Biochemist: The target is dihydrofolate reductase from Enterococcus.

Target sequence: MLIALWAQDQNGVIGKDGKLPWSLPNDMKFFKEQTTGNAIIMGRKTFESMGEKALPNRVNIVLTSDKDYKADQVLIFHTVEEILHYIEQHEGKYYLIGGTGIFRSMLAYCTDLYRTTIESEFEGDVYFPEELIDRNEWTLTKTIPGIMDERNHYPHIFELFTKK

Starting binder: MKKSKFKLTLAQYIYMIFLRAVSIEETLKEIKKAGKITPKNKKELLANLEALNDYIEGFIEFIKDQ

Predicted starting complex, target first:
Amino acid sequence: MLIALWAQDQNGVIGKDGKLPWSLPNDMKFFKEQTTGNAIIMGRKTFESMGEKALPNRVNIVLTSDKDYKADQVLIFHTVEEILHYIEQHEGKYYLIGGTGIFRSMLAYCTDLYRTTIESEFEGDVYFPEELIDRNEWTLTKTIPGIMDERNHYPHIFELFTKK
Amino acid sequence: MKKSKFKLTLAQYIYMIFLRAVSIEETLKEIKKAGKITPKNKKELLANLEALNDYIEGFIEFIKDQ
Repeated sequence: MLIALWAQDQNGVIGKDGKLPWSLPNDMKFFKEQTTGNAIIMGRKTFESMGEKALPNRVNIVLTSDKDYKADQVLIFHTVEEILHYIEQHEGKYYLIGGTGIFRSMLAYCTDLYRTTIESEFEGDVYFPEELIDRNEWTLTKTIPGIMDERNHYPHIFELFTKK
Repeated sequence: MKKSKFKLTLAQYIYMIFLRAVSIEETLKEIKKAGKITPKNKKELLANLEALNDYIEGFIEFIKDQ
């Protein structure tokens, strides 16, 4: 089961200067709840933005064309086909977490989309590749309102889609 | 912003520290509900604490280089 998991603002911004432009603990909690006990798939730049440190209690998968790349506590693959072969041999949930290169190369294989929409506008230099999503192919199956409090300052909603 | 020895920016350090702190908070809630530290909880806490230690050391060096 392959799931695209991301957060964006109202305009599709997903990043600025190699990081998220917002701090939203409730989205971080949702991310942990979804991915713990499962697998995450990321590009090398995303892994580098995490200080090259694997997240615990989930399989960490890094896609890079660099055949010499080495890192602790991650599975390194060099092609999408290698990852798809691994998924076929290991049943479970696999989350595409970014960046845009991962979404461009692997979104077509997803059966589910888990989008956090933050109802604000942020400055950004990275956008979710919305052209990859044909709205006629996806059904909104669940919405979860985001919690607003002293730590969560932006209105947000979790939107879960399943491929028709 | 000047990069650290880990090639992180100021904002990336702050974000990763905050992400790990949120994960630790959630794990502590699980421990309270279970009434004990489980092997899974222990693994989660140690991994996040070790990462925090490294980010804090990197952040200190980043600040010293300013």

Every structure and binding effect here is a computer prediction, not a measurement.

What does the binder change p.Arg20Met do in the first round?

Structural biologist: It is predicted to improve binding greatly, and becomes the reference. Arg20, in the binder's first helix, hydrogen-bonds to the backbone of target Ala54, whereas methionine rests against target Pro56. Binder Leu19 also reaches target Leu55, although binder Glu44 loses its salt bridge to target Arg58. A nonpolar side chain probably suits this leucine and proline patch.

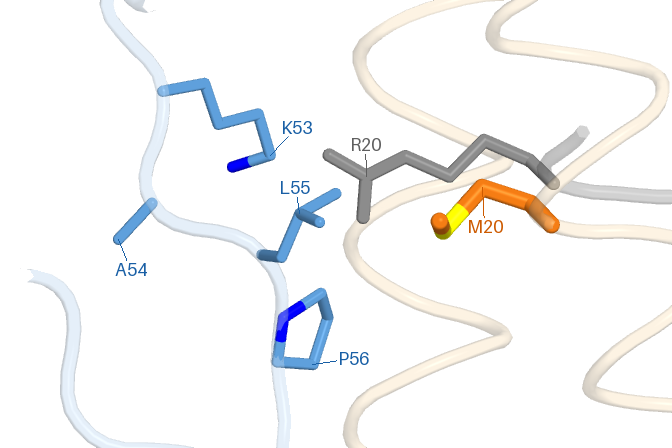
The p.Arg20Met change near target Ala54, Leu55 and Pro56, with the old side chain gray, the new one orange and target residues blue. Only one of the repeated predictions is pictured each time, with dashes for its possible hydrogen bonds; the text counts only contacts that most of the models share.

Biochemist: And p.Ser23Glu, a turn further along?

Structural biologist: Predicted binding improves, so this is the new reference. Serine only grazes target Lys32, while glutamate lies along it and forms a salt bridge with target Arg58. Extra reach, negative charge or both may help.

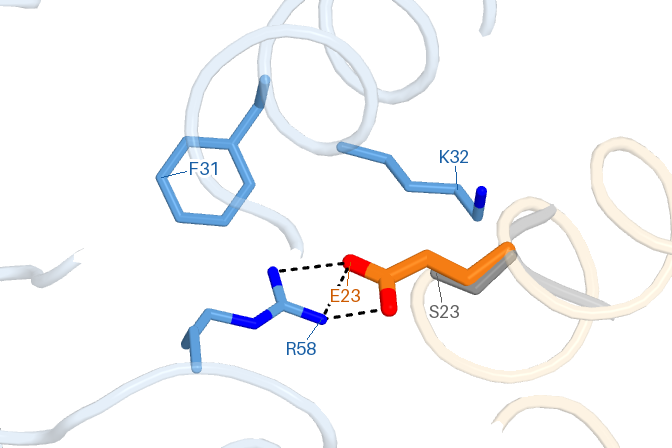
The p.Ser23Glu change with target Phe31, Lys32 and Arg58.

Biochemist: What about p.Leu8Asn/p.Gln12Leu/p.Met16Trp/p.Val22Leu?

Structural biologist: The set is predicted to impair binding severely, and is dropped. The original residues cover target Ser49 to Gly51 and Met28. The variant has no reliable placement, so no single change can be blamed.

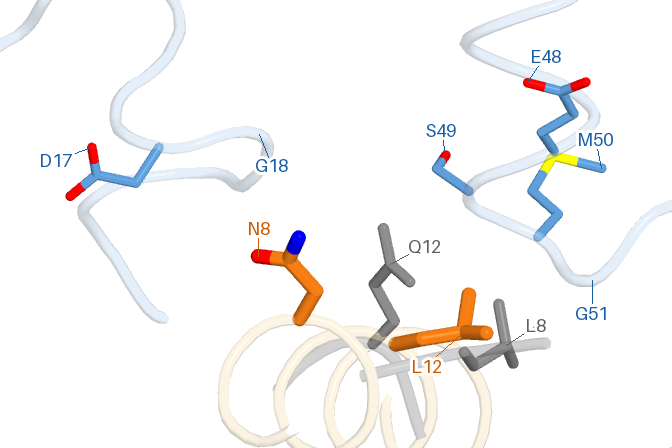
The p.Leu8Asn/p.Gln12Leu changes laid onto the reference pose, near target Gly18, Ser49, Met50 and Gly51.

Biochemist: How does p.Tyr15Ser fare?

Structural biologist: Predicted binding is about the same, and the reference stays. The first-helix ring sits against target Leu20 and Met28, while serine merely brushes target Lys19. New contacts, from binder Gln12 to target Gly18 and binder Leu19 to target Leu55, may compensate.

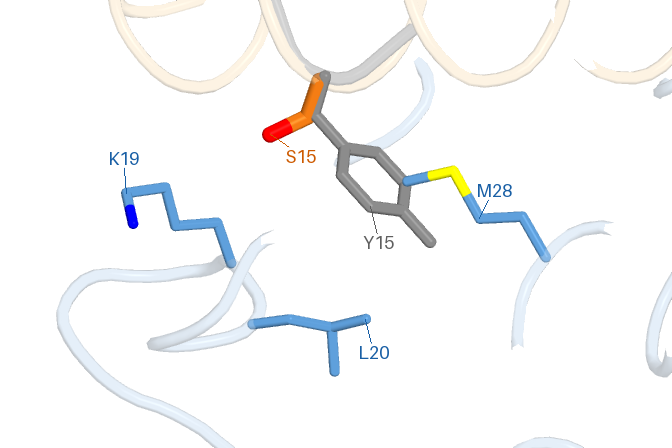
The p.Tyr15Ser change with target Lys19, Leu20 and Met28.

Biochemist: And p.Phe6Asn/p.Tyr15Leu/p.Ala47Trp/p.Asn48Phe?

Structural biologist: These are predicted to impair binding sharply, so we keep the reference. Binder Phe6, in a loop, lies against target Gly51 and Lys53, and second-helix Asn48 hydrogen-bonds to target Asn57. Losing these contacts or adding bulk could matter, but the new pose is too uncertain to tell.

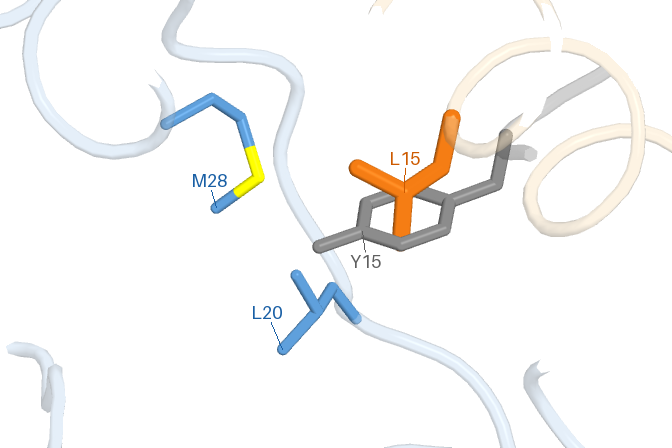
The p.Tyr15Leu change with target Leu20 and Met28.

Biochemist: What comes of p.Lys3Tyr/p.Phe6Trp/p.Thr27Gln/p.Glu30Val?

Structural biologist: Binding is predicted to be much impaired, and the set is discarded. It enlarges the binder's loop aromatic and removes the acid that pairs with target Lys32. Without a dependable pose, the cause stays open.

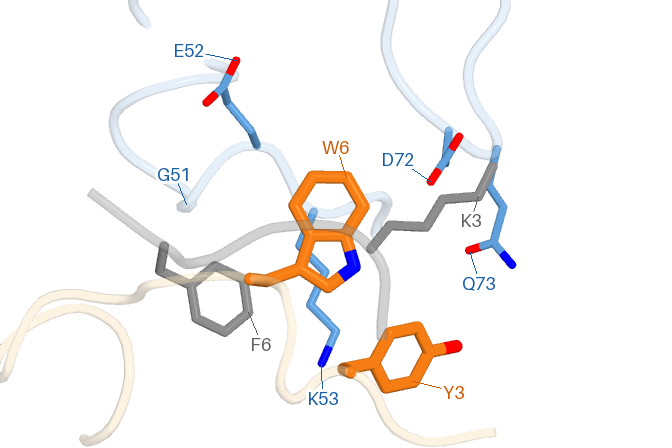
The p.Phe6Trp/p.Lys3Tyr changes near target Gly51, Glu52 and Lys53.

Biochemist: Suppose the charge is reversed with p.Glu23Arg?

Structural biologist: That alone is predicted to impair binding heavily, so glutamate stays. The salt bridge to target Arg58 disappears and the binder docks differently, with its arginine near target Glu159 and Arg115. Repulsion from target Lys32 and Arg58 plausibly disfavors the original pose.

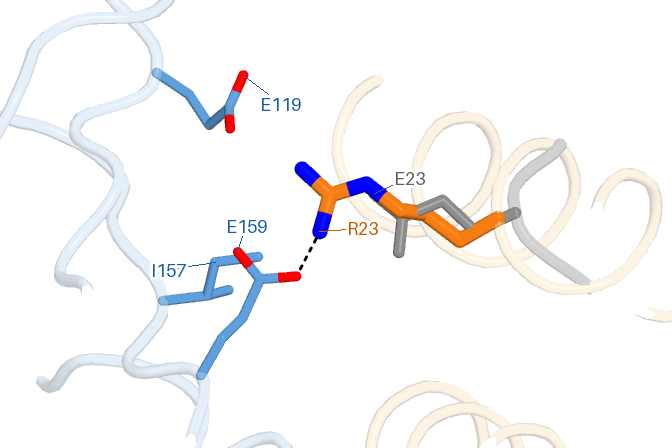
The p.Glu23Arg change, with the old binder laid onto the new pose, near target Glu119, Ile157 and Glu159.

Biochemist: What of p.Glu23Asp/p.Glu26Leu/p.Glu44Asp/p.Ala51Val?

Structural biologist: Together they are predicted to impair binding markedly, and none is kept. Binder Asp23 still pairs with target Arg58, and the other changed positions keep their partners. Binder Glu25 and Glu30 lose salt bridges to target Arg151 and Lys32, but the contacts don't clearly explain so large a drop.

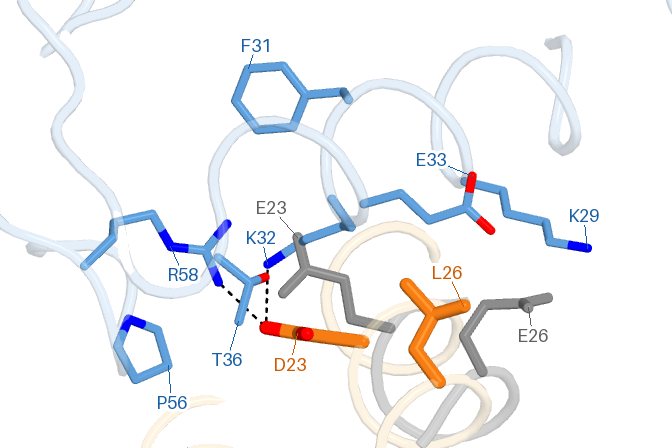
The p.Glu23Asp/p.Glu26Leu changes with target Lys29, Lys32, Glu33 and Arg58.

Biochemist: And p.Lys3Arg?

Structural biologist: Predicted binding hardly moves, leaving the reference in place. Neither side chain at this binder loop position makes lasting contact with the target.

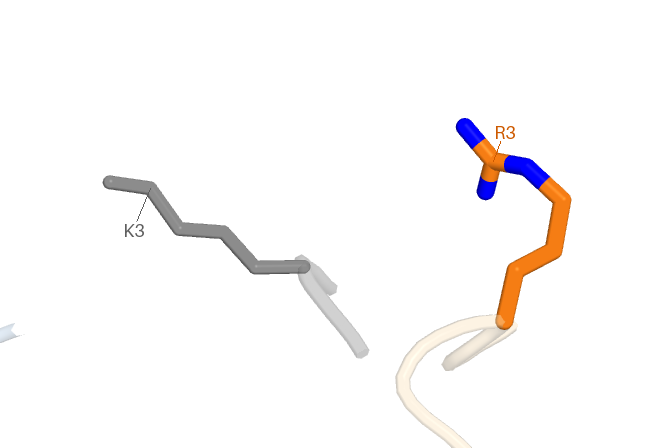
The p.Lys3Arg change, with the old binder laid onto the new pose and no target residue close enough to draw.

Biochemist: How about p.Ala11Ser/p.Phe18Asp/p.Leu19Phe/p.Asn48Glu?

Structural biologist: This combination is predicted to improve binding, and becomes the reference. Binder Leu19 touches only target Met28, whereas phenylalanine also reaches Phe31 and Leu55, a nonpolar cluster suited to a ring. Binder Asp18 gives up target Pro25 but hydrogen-bonds to target Ser23. Binder Glu48 trades target Asn57 for a salt bridge to Lys32, which binder Glu30 releases. Binder Ser11 stays against target Lys19. The credit can't be divided from this round.

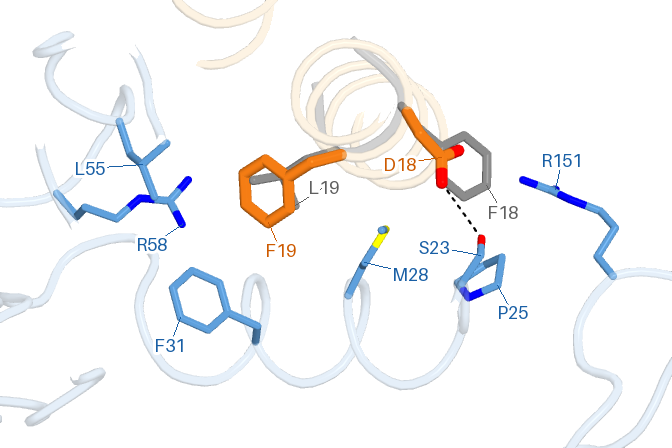
The p.Leu19Phe/p.Phe18Asp changes with target Ser23, Pro25, Met28, Phe31 and Leu55.

Biochemist: What happens with p.Glu25Arg?

Structural biologist: Little changes in predicted binding, and the reference holds. A salt bridge from the first helix to target Arg151 becomes a meeting of like charges, so that pairing seems to contribute little.

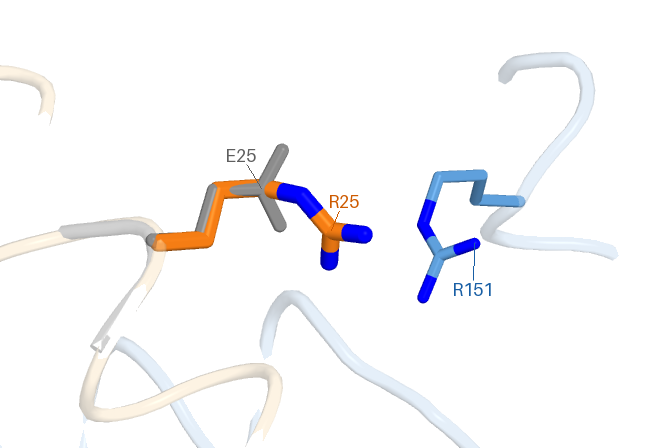
The p.Glu25Arg change with target Arg151.

Biochemist: And p.Glu23Gln?

Structural biologist: It is predicted to leave binding much as it is, and isn't adopted. Glutamine loses the salt bridge to target Arg58, but stays against Lys32 and hydrogen-bonds to the backbone of target Met28. Negative charge appears optional here.

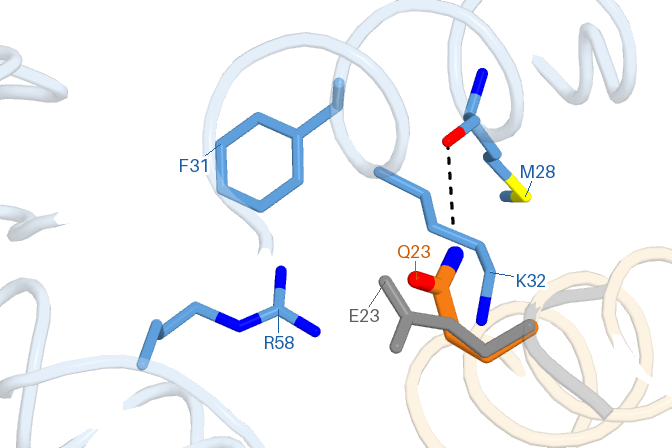
The p.Glu23Gln change with target Met28, Lys32 and Arg58.

Biochemist: What does p.Leu8Ala/p.Glu26Arg/p.Glu44Leu/p.Ala47Val do?

Structural biologist: It is predicted to impair binding badly, so the reference stands. Binder Leu8 covers target Ser49 and Gly51, and binder Glu26 lies against target Lys29 and Lys32. Shrinking the former or making the latter positive could hurt, but no trustworthy pose emerges to check.

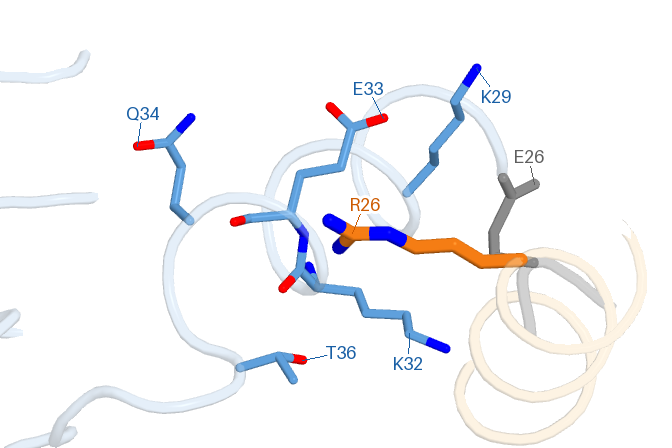
The p.Glu26Arg change laid onto the reference pose, near target Lys29, Lys32 and Glu33.

Biochemist: And p.Glu23Leu/p.Glu25Arg/p.Glu26Ala/p.Glu44His?

Structural biologist: Predicted binding stays roughly level, and we keep the reference. The salt bridges to target Arg58 and Arg151 go, as does the contact with Lys29. Binder Leu23 and Ala26 still touch target Lys32, and His44 keeps the backbone hydrogen bond to target Asn57. Close fit may matter more than these charges.

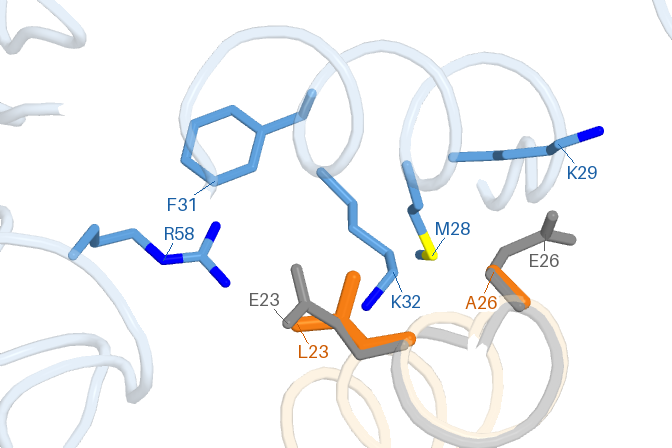
The p.Glu23Leu/p.Glu26Ala changes with target Lys29, Lys32 and Arg58.

Biochemist: What about p.Ala51Gly, in the second helix?

Structural biologist: No real shift in binding is predicted, so alanine remains. Its methyl group meets target Pro56, while glycine just skims target Lys53. Binder Tyr55 settles against target Met50, perhaps offsetting the loss.

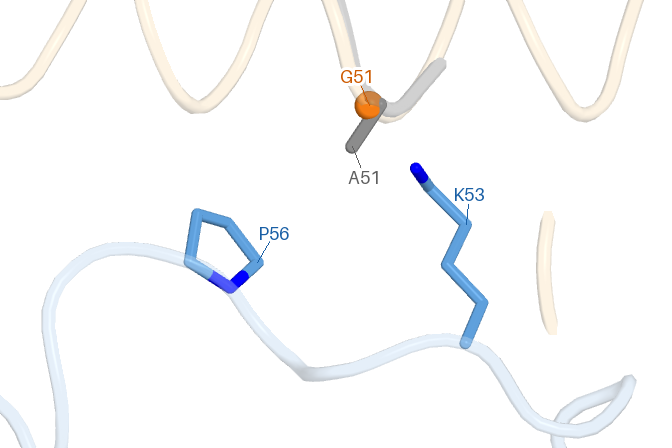
The p.Ala51Gly change with target Lys53 and Pro56.

Biochemist: And p.Phe19Tyr?

Structural biologist: Binding is predicted to be similar, and phenylalanine stays. The ring keeps target Met28, Phe31 and Leu55, and the hydroxyl adds a hydrogen bond to target Arg58. That bond may only repay the cost of removing water from the hydroxyl.

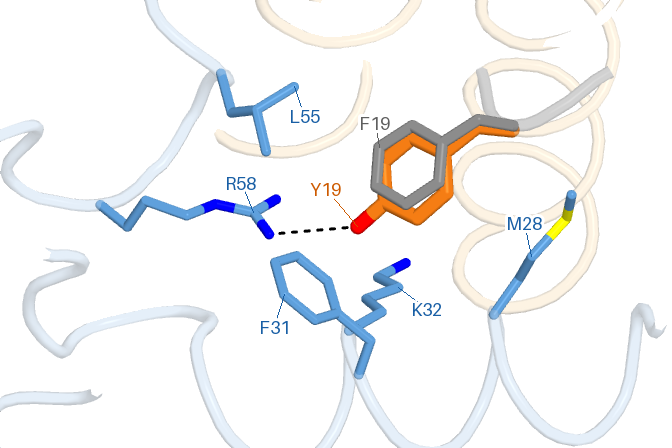
The p.Phe19Tyr change with target Met28, Phe31, Leu55 and Arg58.

Biochemist: What does the reversion p.Ser11Ala show?

Structural biologist: Predicted binding is essentially unchanged, as is the reference. Both small side chains touch target Lys19, so the earlier gain probably comes from the changes accompanying serine.

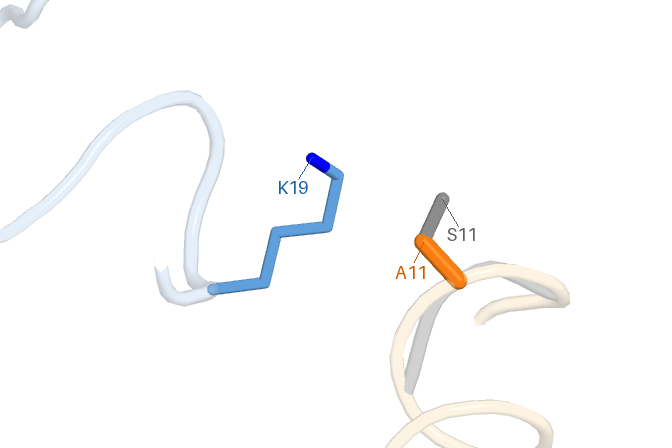
The p.Ser11Ala change with target Lys19.

Biochemist: And p.Asp18Phe/p.Phe19Ala/p.Glu23Asp/p.Lys43Asn?

Structural biologist: They are predicted to impair binding strongly, and are set aside. Binder Ala19 loses target Phe31 and Leu55 and scarcely reaches Met28. Binder Phe18 regains target Pro25 but forfeits the hydrogen bond to Ser23, while binder Asp23 and Asn43 keep the old contacts. The missing ring at 19 is a likely cause, though it isn't isolated.

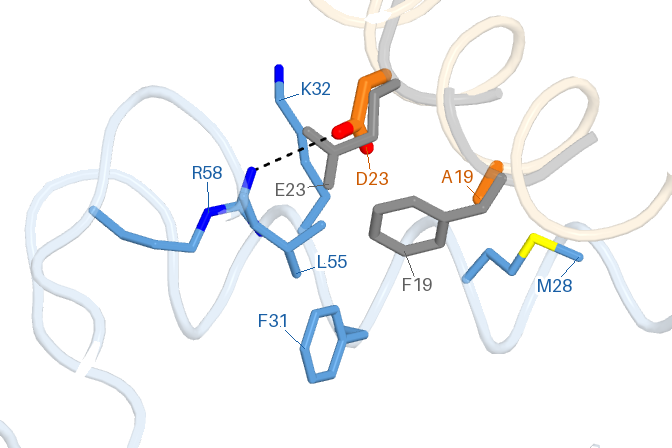
The p.Glu23Asp/p.Phe19Ala changes with target Met28, Phe31, Lys32, Leu55 and Arg58.

Biochemist: Which design is best overall?

Structural biologist: The one carrying p.Ala11Ser/p.Phe18Asp/p.Leu19Phe/p.Arg20Met/p.Ser23Glu/p.Asn48Glu. It has a confidently modelled interface and is predicted to bind far better than the start.

Final binder: MKKSKFKLTLSQYIYMIDFMAVEIEETLKEIKKAGKITPKNKKELLAELEALNDYIEGFIEFIKDQ

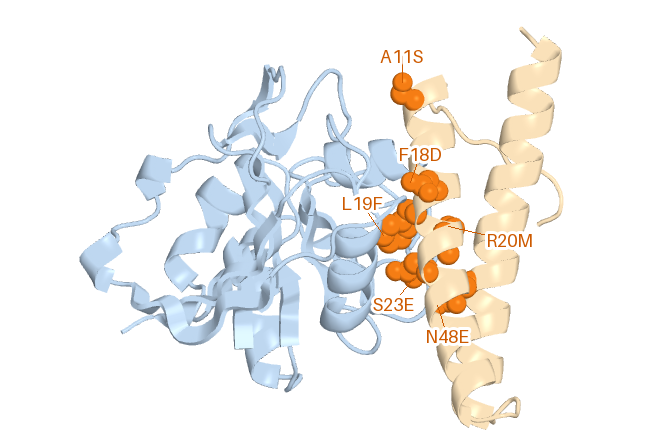
The final complex, with the target pale blue, the binder pale orange and side chains that differ from the start as orange spheres.

Biochemist: So what does this target want from a binder?

Structural biologist: The predictions favor a first helix with a nonpolar center: methionine at binder position 20 against target Pro56, and probably an aromatic ring at 19 against target Met28, Phe31 and Leu55. Position 23 suits a side chain that lies along target Lys32, with glutamate, glutamine and leucine all accommodated. Binder Asp18 and Glu48 supply polar contacts whose separate worth is unknown, while positions 3, 11, 15, 25 and 51 tolerate the single changes tried.

The clearest thing to avoid is arginine at 23, facing target Lys32 and Arg58. Aspartate at 23, alanine at 19, and replacements of binder Phe6 or Leu8 also call for caution, although they appear only within combinations predicted to impair binding.